The target was adenosylcobinamide kinase from Cyanobacteriota, or possibly one domain of it: MVVANTIPILNGLTLVSGPSRGGKSRWAEHLVKQFKSVTYIATSPRRAGDKNWEQRLEKHRNRRPKHWSVIESGPDLKKAIIQMPRSDIVLIEALGGFVAWHLDQPSSNWRALKNDLLQTIKQHDASIVIVIEETGWGVVPSTSNGGLFRDRLGKLSQELEPLASNSWLVIQGRALNLKQLGIAVP

The starting design was a 67-residue minibinder: SDLDLSLEEAKELISRLIDEYAEQNGPEVLESDDPDVYNDRFFFVFIKFLDDTGSNKSSDFFDVILS

Modelled complex:
């Protein structure tokens, strides 16, 4: 049964998660596009500096409305969140980029970076939508880097969920409201 | 950088990994402006680059693509 056919009031933190090509980016954009001011934070580099990489991307990118403010966070997502211009809502795409930037951090350093981000999000007074890649449903990664990426992203996602007012799973072109449909795992 | 590759060799590897992604997912993924597709390709290339080069440093990848 579909419970939430209307866009909820987006106060606080909203998570939008799902597998590749399930529709999570379209759903996140749908949620934020009705606001007059949107800050879009890209966590993966969009301008790589490699001429071949840029030329392959140039003619097909930027489906975002032109009036959105766009920030590339690089490694410091906290700084991007703190220093961004005021806007009605922030769209962060995607959490996996933050994990990738810091994948080589030892566990203690990673925990500090993760906790610092969590506090920044918790204390921020604008509404935030975070897109989260789901990477744990496929076959086991064949490498330690892929496994570590999956593990850290999944753990951070679980730690973000209690901070969220809304949480969506988007799969097969459908958005499921996890706060309404799910039971929190103790 | 701890890579045994020159900057140009590292960039060539990234280009080949992008092509490998397209071989697995269809060539239209190179033309997509969908952030979901872009980020999926990014993570594929990122992880494979570290694995193929034997690197355990994220900066070995990011320094190349940002150069």
């Amino acid at each position: 049964m579909v419970v939430a056919n209307t866009i909820p009031i987006l106060n606080g933190l909203t998570l939008v998660s799902g597998p590749s090509r399930g529709g999570k980016s379209r759903w996140a954009e749908h949620l934020v596009k009705q606001f007059k001011s949107v800050t879009y934070i890209a966590t993966s580099p969009r301008r790589a500096g490699d001429k071949n990489w840029e030329q392959r991307l140039e003619k097909h990118r930027n489906r975002r409305p032109k009036h959105w403010s766009v920030i590339e966070s690089g490694p410091d997502l906290k700084k991007a969140i703190i220093q961004m211009p005021r806007s009605d809502i922030v769209l962060i795409e995607a959490l996996g980029g933050f994990v990738a930037w810091h994948l080589d951090q030892p566990s203690s350093n990673w925990r500090a970076l993760k906790n610092d981000l969590l506090q920044t999000i918790k204390q921020h007074d604008a509404s935030i939508v975070i897109v989260i890649e789901e990477t744990g449903w496929g076959v086991v990664p064949s490498t330690s880097n892929g496994g570590l990426f999956r593990d850290r992203l999944g753990k951070l996602s679980q730690e973000l969920e209690p901070l969220a007012s809304n949480s969506w799973l988007v799969i097969q072109g459908r958005a499921l409201n996890l706060k309404q449909l799910g039971i929190a795992v103790p | 950088s701890d890579l045994d590759l020159s900057l140009e060799e590292a960039k060539e590897l990234i280009s080949r990994l992008i092509d490998e992604y397209a071989e697995q997912n269809g060539p239209e993924v190179l033309e997509s402006d969908d952030p979901d597709v872009y980020n999926d390709r990014f993570f594929f290339v990122f992880i494979k680059f570290l694995d193929d080069t034997g690197s355990n440093k994220s900066s070995d990848f990011f320094d190349v693509i940002l150069s």

The site ran from the target's Ser20 to Ser25, across Ser44, Pro45 and the helix bearing Trp53, to Ala100, Trp101, Asn145 and Phe149. The binder's third helix made most of the contacts, flanked by its first and fourth. All structures and binding effects here were computed, and would need confirming by experiment. Each round edited the baseline, the best binder found up to that point.

## Round 1: Asp19 and Val45

After aspartate 19 to asparagine and valine 45 to alanine, predicted affinity was essentially unchanged. The binder's first helix gave up a salt bridge to the target's Arg56, which therefore seemed dispensable. Neither side chain at position 45 made lasting contact. The baseline stood.

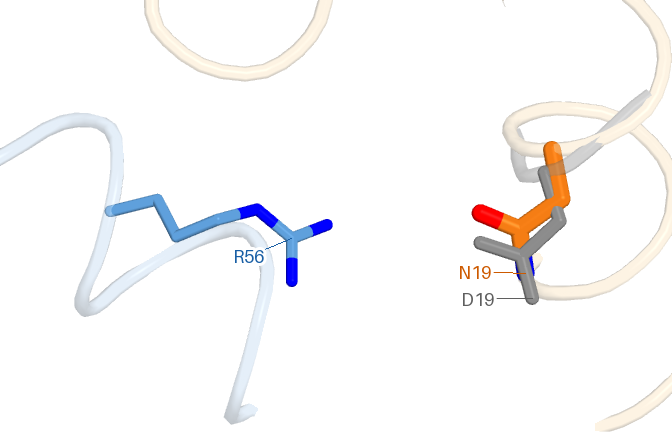
Aspartate 19 to asparagine beside Arg56, with the old side chain gray, the new one orange and target residues blue. These views use one predicted model apiece and draw its polar contacts as dashes; the text goes by what most predictions agree on, which may be fewer bonds.

## Round 2: Phe42 and Val45

The variant with phenylalanine 42 to valine and valine 45 to glutamate was predicted to bind about as well as the baseline. In the third helix, Val42 lost the ring's packing against the target's Ser44 and Pro45, while Glu45 paired with the target's Arg47. These effects may have cancelled; neither edit was kept.

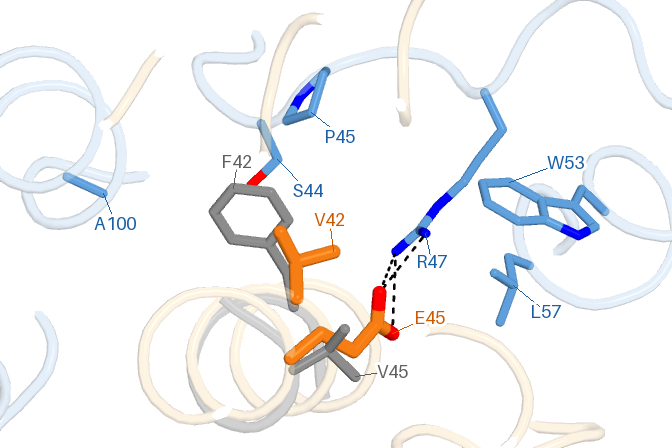
Phenylalanine 42 to valine and valine 45 to glutamate, with the target's Ser44, Pro45 and Arg47.

## Round 3: Asp36

With aspartate 36 to asparagine, the complex was expected to form less readily. Early in the third helix, Asp36 had made a salt bridge to the target's Lys24 and a hydrogen bond to its Arg21 backbone. The neutral amide kept a hydrogen bond to Lys24 but lost both of those links, a likely cause. The edit was discarded.

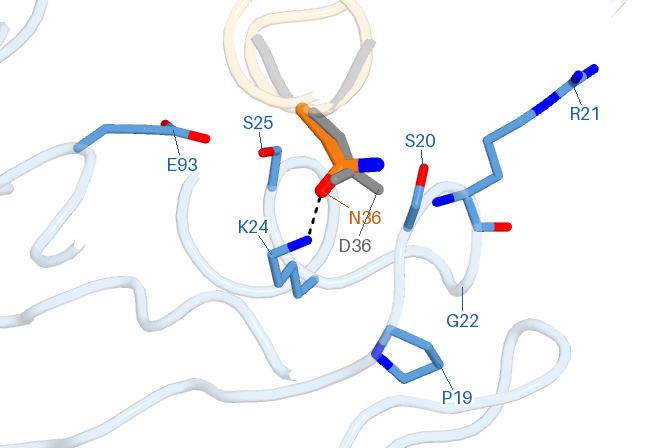
Aspartate 36 to asparagine, with the target's Ser20, Arg21, Lys24 and Ser25.

## Round 4: Ile65

Isoleucine 65 to valine gave a binder predicted to be equivalent. The shorter fourth-helix side chain still rested on the target's Pro45 and Ala48. A backbone hydrogen bond to the target's Gly49 disappeared, as did some bonds from the binder's Ser58, without evident cost. Ile65 was retained.

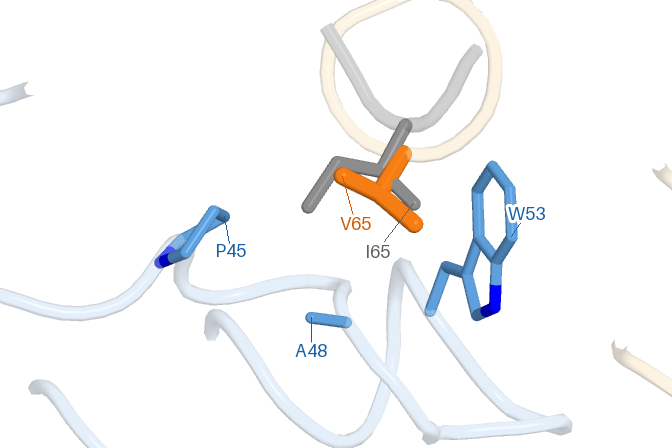
Isoleucine 65 to valine, with the target's Pro45, Ala48 and Trp53.

## Round 5: Lys11 and Asn39

Lysine 11 to threonine with asparagine 39 to glutamine was predicted to loosen binding. Position 11 only grazed the target either way. The longer third-helix amide at 39 exchanged a hydrogen bond with the target's Ser44 for one with Glu93, and the binder's Asp36 lost contact with the target's Ser20. The cost could not be assigned to either edit, and both were dropped.

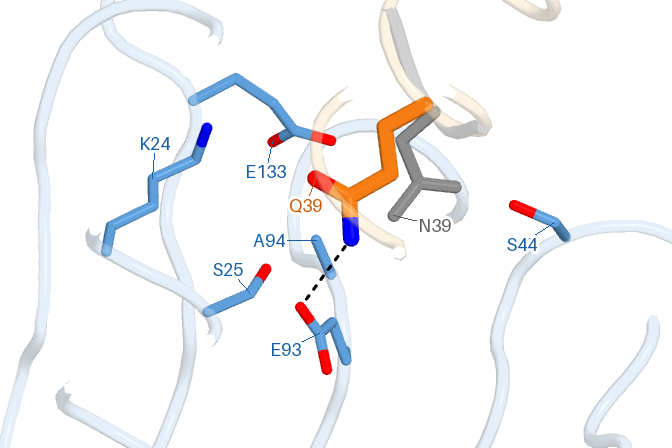
Asparagine 39 to glutamine, with the target's Ser44 and Glu93.

## Round 6: Ile47 and Ser58

Carrying isoleucine 47 to methionine and serine 58 to glutamate, the binder was expected to attach far less firmly. Glu58, in the fourth helix, gave up hydrogen bonds to the target's Ala100 and Leu103 backbone and brought negative charge beside Asp104, plausibly causing repulsion. Met47 shifted from the target's Asn145 and Gly146 to Phe149, and the binder's Asp51 lost its hydrogen bonds. Neither edit survived.

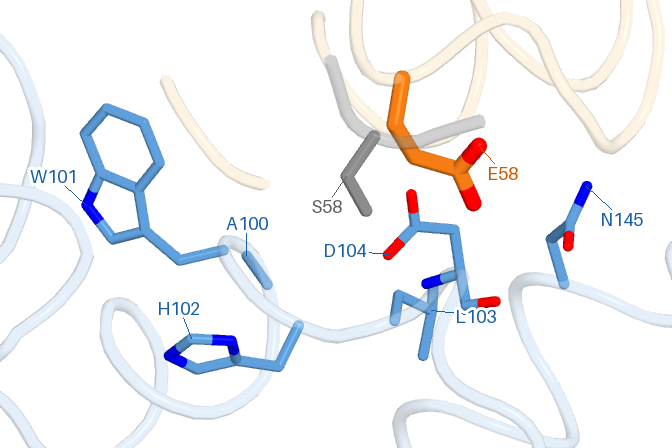
Serine 58 to glutamate, with the target's Ala100, Leu103 and Asp104.

## Round 7: Asp36 and Asp51

After aspartate 36 to tryptophan and aspartate 51 to leucine, predicted affinity fell sharply. The variant could not be placed reliably, so its contacts were unknown. Hydrophobic groups had replaced carboxylates that bound the target's Lys24 at one end of the third helix and Thr143 and Asn145 at the other, probably a poor match for those polar partners. Both edits were rejected.

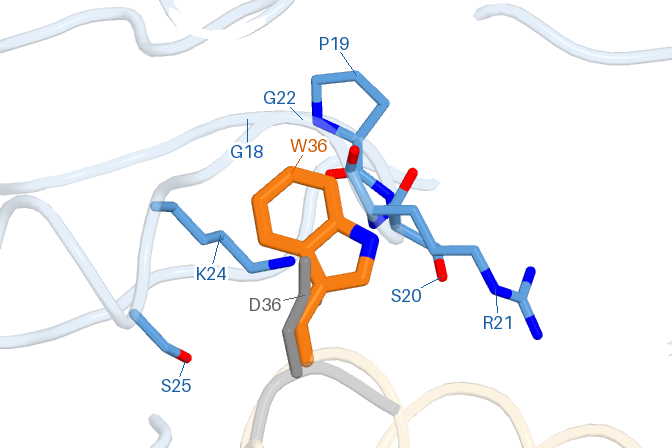
Aspartate 36 to tryptophan, laid onto the earlier design's pose, with the target's Ser20, Arg21 and Lys24.

## Round 8: Ser55

The serine 55 to aspartate variant was predicted to bind less avidly than the baseline. This loop position went from brushing the target's Asn145 to hydrogen bonding with it, while the binder's Tyr38 and Ser58 lost contacts. Because Ser58 had lost the same bonds harmlessly in round 4, the contacts offered no clear explanation. Ser55 stayed.

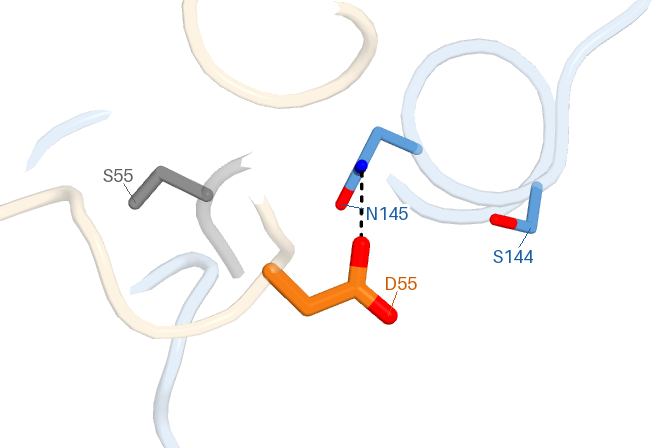
Serine 55 to aspartate, with the target's Ser144 and Asn145.

## Round 9: Val37 and Leu66

With valine 37 to asparagine and leucine 66 to tyrosine, the complex was expected to form about as readily. Asn37 gained a hydrogen bond to the target's Arg21, and Tyr66, near the binder's end, reached beyond the target's Trp101 to bond with Glu72. Possibly offsetting this, the binder's Asp36 and Asp40 lost packing against the target's Ser20. The baseline remained.

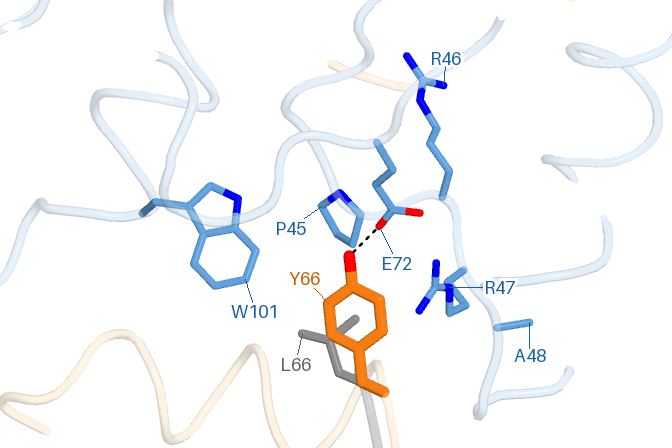
Leucine 66 to tyrosine, with the target's Pro45, Arg47, Glu72 and Trp101.

## Round 10: Pro35

Proline 35 to aspartate gave a binder predicted to be improved. At the start of the third helix, proline had lain against the target's Ser25, Arg63 and Glu93. Aspartate formed a hydrogen bond to the target's Tyr40 and a salt bridge to Arg46, which apparently outweighed its closeness to the acidic Glu29 and Glu93. This variant became the baseline.

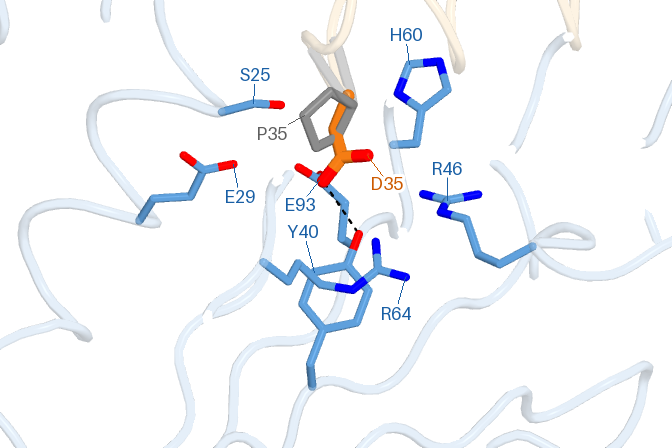
Proline 35 to aspartate, with the target's Glu29, Tyr40, Arg46 and Glu93.

## Round 11: Asp36 and Phe46

Aspartate 36 to glutamate with phenylalanine 46 to tyrosine was predicted to leave binding much weaker. Glu36 kept the salt bridge to the target's Lys24 and bonded to more of the adjoining backbone. Tyr46 bonded to the target's Ala100 backbone but lost contact with Leu103. Extra length or a hydroxyl in a nonpolar patch may have been costly, though the contacts did not settle this. Both edits were abandoned.

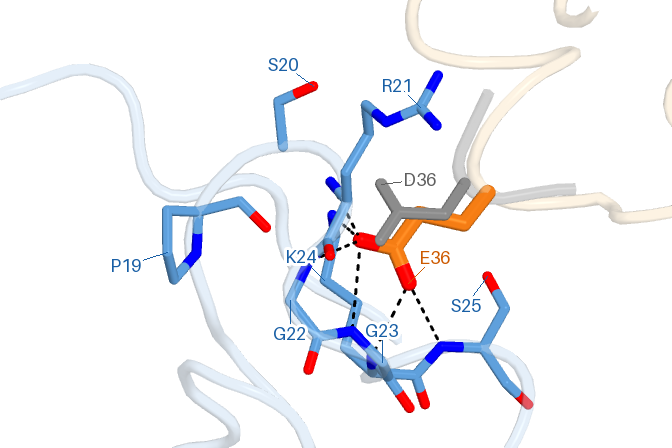
Aspartate 36 to glutamate, with the target's Arg21, Gly22, Gly23 and Lys24.

## Round 12: Lys11 and Ser58

Carrying lysine 11 to arginine and serine 58 to proline, the binder was expected to attach more firmly. Arg11 preserved a salt bridge that Lys11 had by then formed with the target's Asp50. Pro58 traded hydrogen bonds for packing against the target's Ala100, Trp101, Leu103 and Asp104. An uncharged ring plausibly suited this largely nonpolar patch, although neither edit was tested alone. Both entered the baseline.

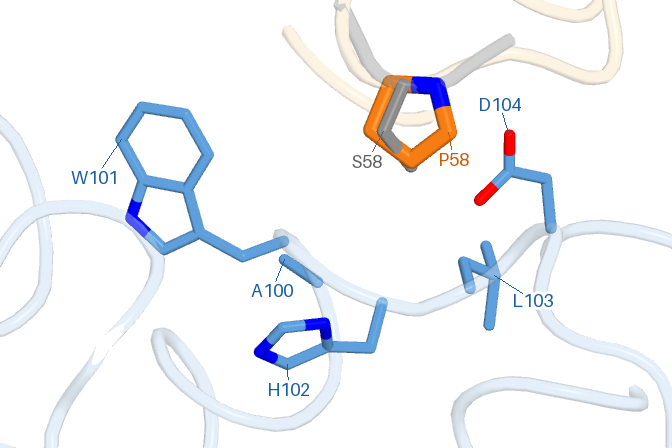
Serine 58 to proline, with the target's Ala100, Trp101, Leu103 and Asp104.

## Round 13: Asp40 and Ser55

After aspartate 40 to leucine and serine 55 to glutamine, predicted affinity was greatly reduced. No dependable binding arrangement emerged. The binder's Asp40 had sat against the target's Ser20, and its Ser55 backbone had bonded to the target's Asn145. A hydrophobic group at the former or added bulk at the latter could have been responsible. Neither edit was adopted.

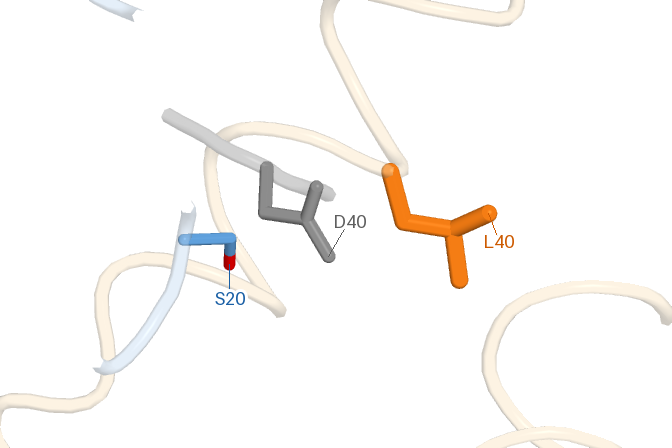
Aspartate 40 to leucine, laid onto the earlier design's pose, with the target's Ser20.

## Round 14: Asp34 and Asp51

The variant with aspartate 34 to glutamine and aspartate 51 to asparagine was predicted to bind less avidly. Gln34, in the loop before the third helix, lost a salt bridge to the target's Arg26, and Asn51 lost hydrogen bonds to the target's Thr143 and Asn145. At least one of these carboxylates therefore seemed important, and both were retained.

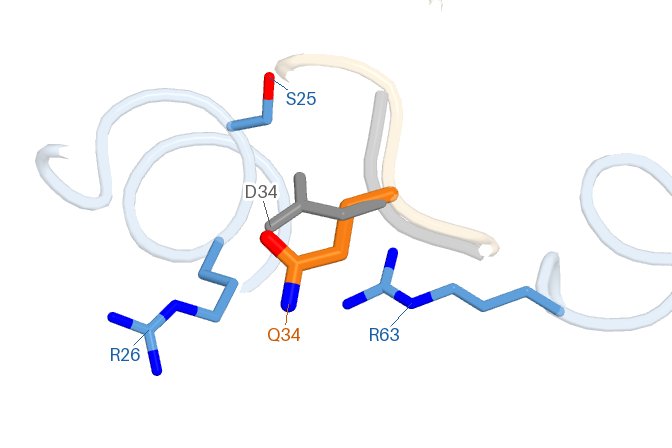
Aspartate 34 to glutamine, with the target's Arg26 and Arg63.

## Round 15: Asp4

With aspartate 4 to glycine, the complex was expected to form about as readily as before. This loop position near the binder's amino terminus had no persistent contact with the target in either form. The edit was not carried forward.

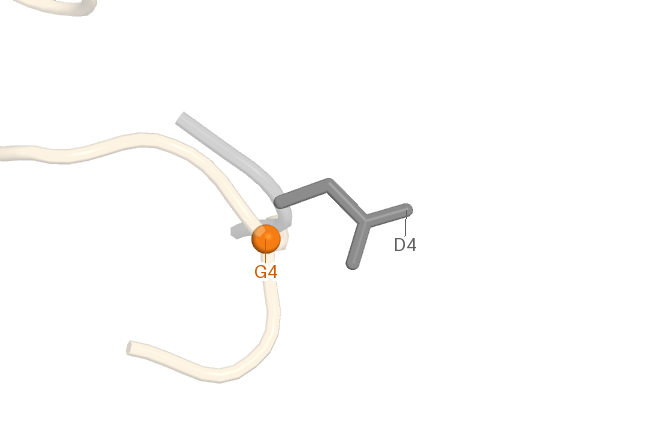
Aspartate 4 to glycine, with no target residue close enough to be drawn.

## Round 16: Lys57

Lysine 57 to arginine produced a binder predicted to match the baseline. Both positive side chains, in the loop before the fourth helix, only skimmed the target's Asp104, so the exchange altered little. Lys57 stayed.

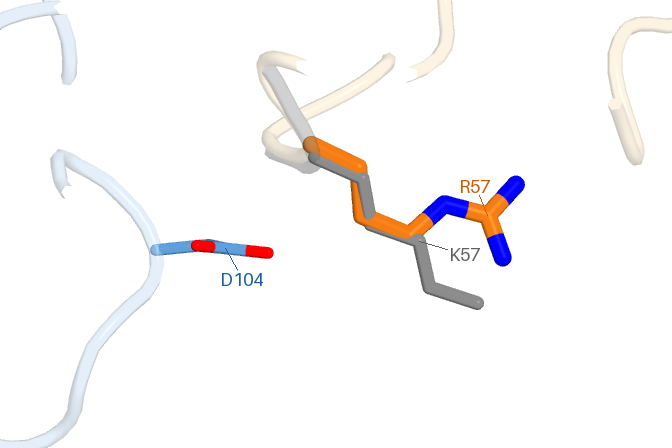
Lysine 57 to arginine, with the target's Asp104.

## Round 17: Arg41 and Phe43

Arginine 41 to methionine with phenylalanine 43 to leucine was predicted to tighten binding. In the third helix, Arg41 had touched the target's Leu57, whereas Met41 lay against Trp53 and Arg56, perhaps benefiting from a neutral chain beside an aromatic ring and a positive charge. Leu43 kept contact with the target's Phe149 and added Glu133. The two edits were kept together, their separate contributions unknown.

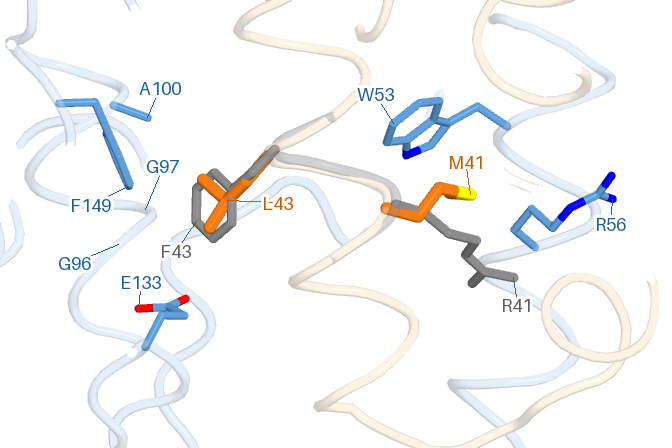
Arginine 41 to methionine and phenylalanine 43 to leucine, with the target's Trp53, Arg56, Glu133 and Phe149.

## The resulting design

The best design overall came from round 17: SDLDLSLEEARELISRLIDEYAEQNGPEVLESDDDDVYNDMFLFVFIKFLDDTGSNKPSDFFDVILS

It carried Arg11, Asp35, Met41, Leu43 and Pro58, and was predicted to bind far better than the start, through a confidently modelled interface.

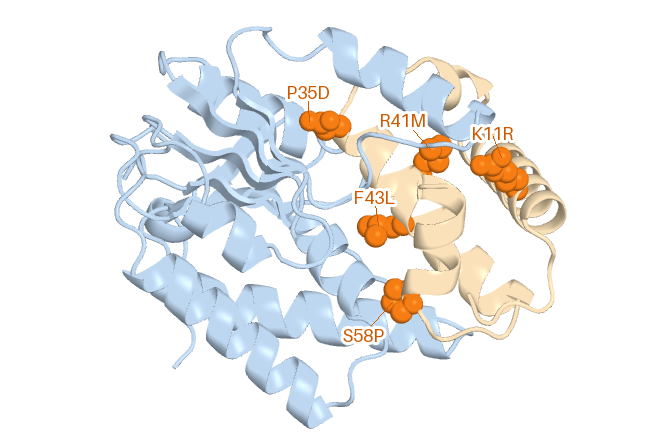
The final complex, with the target pale blue, the binder pale orange and side chains that differ from the start as orange spheres.

The predictions favored a third helix with acidic ends. The clearest evidence was for the binder's Asp36, facing the target's Lys24, and Asp35, which finally bonded to the target's Tyr40 and His60 and no longer paired with Arg46. Paired edits also supported keeping Asp34 opposite the target's Arg26, Asp40 by its Ser20, and Asp51 by its Thr143 and Asn145.

Nonpolar contacts completed the favored interface: the binder's Tyr38 and Met41 against the target's Trp53, Leu43 and Ile47 against its Phe149, and Phe46 and Pro58 against its Ala100 and Leu103. Binder positions 4, 19, 45, 57 and 65 tolerated the substitutions tried. The predictions argued against replacing the binder's Asp36, enlarging its Ser55 or, more tentatively, placing an acid beside the target's Asp104, and added hydrogen bonds alone did not ensure a predicted gain.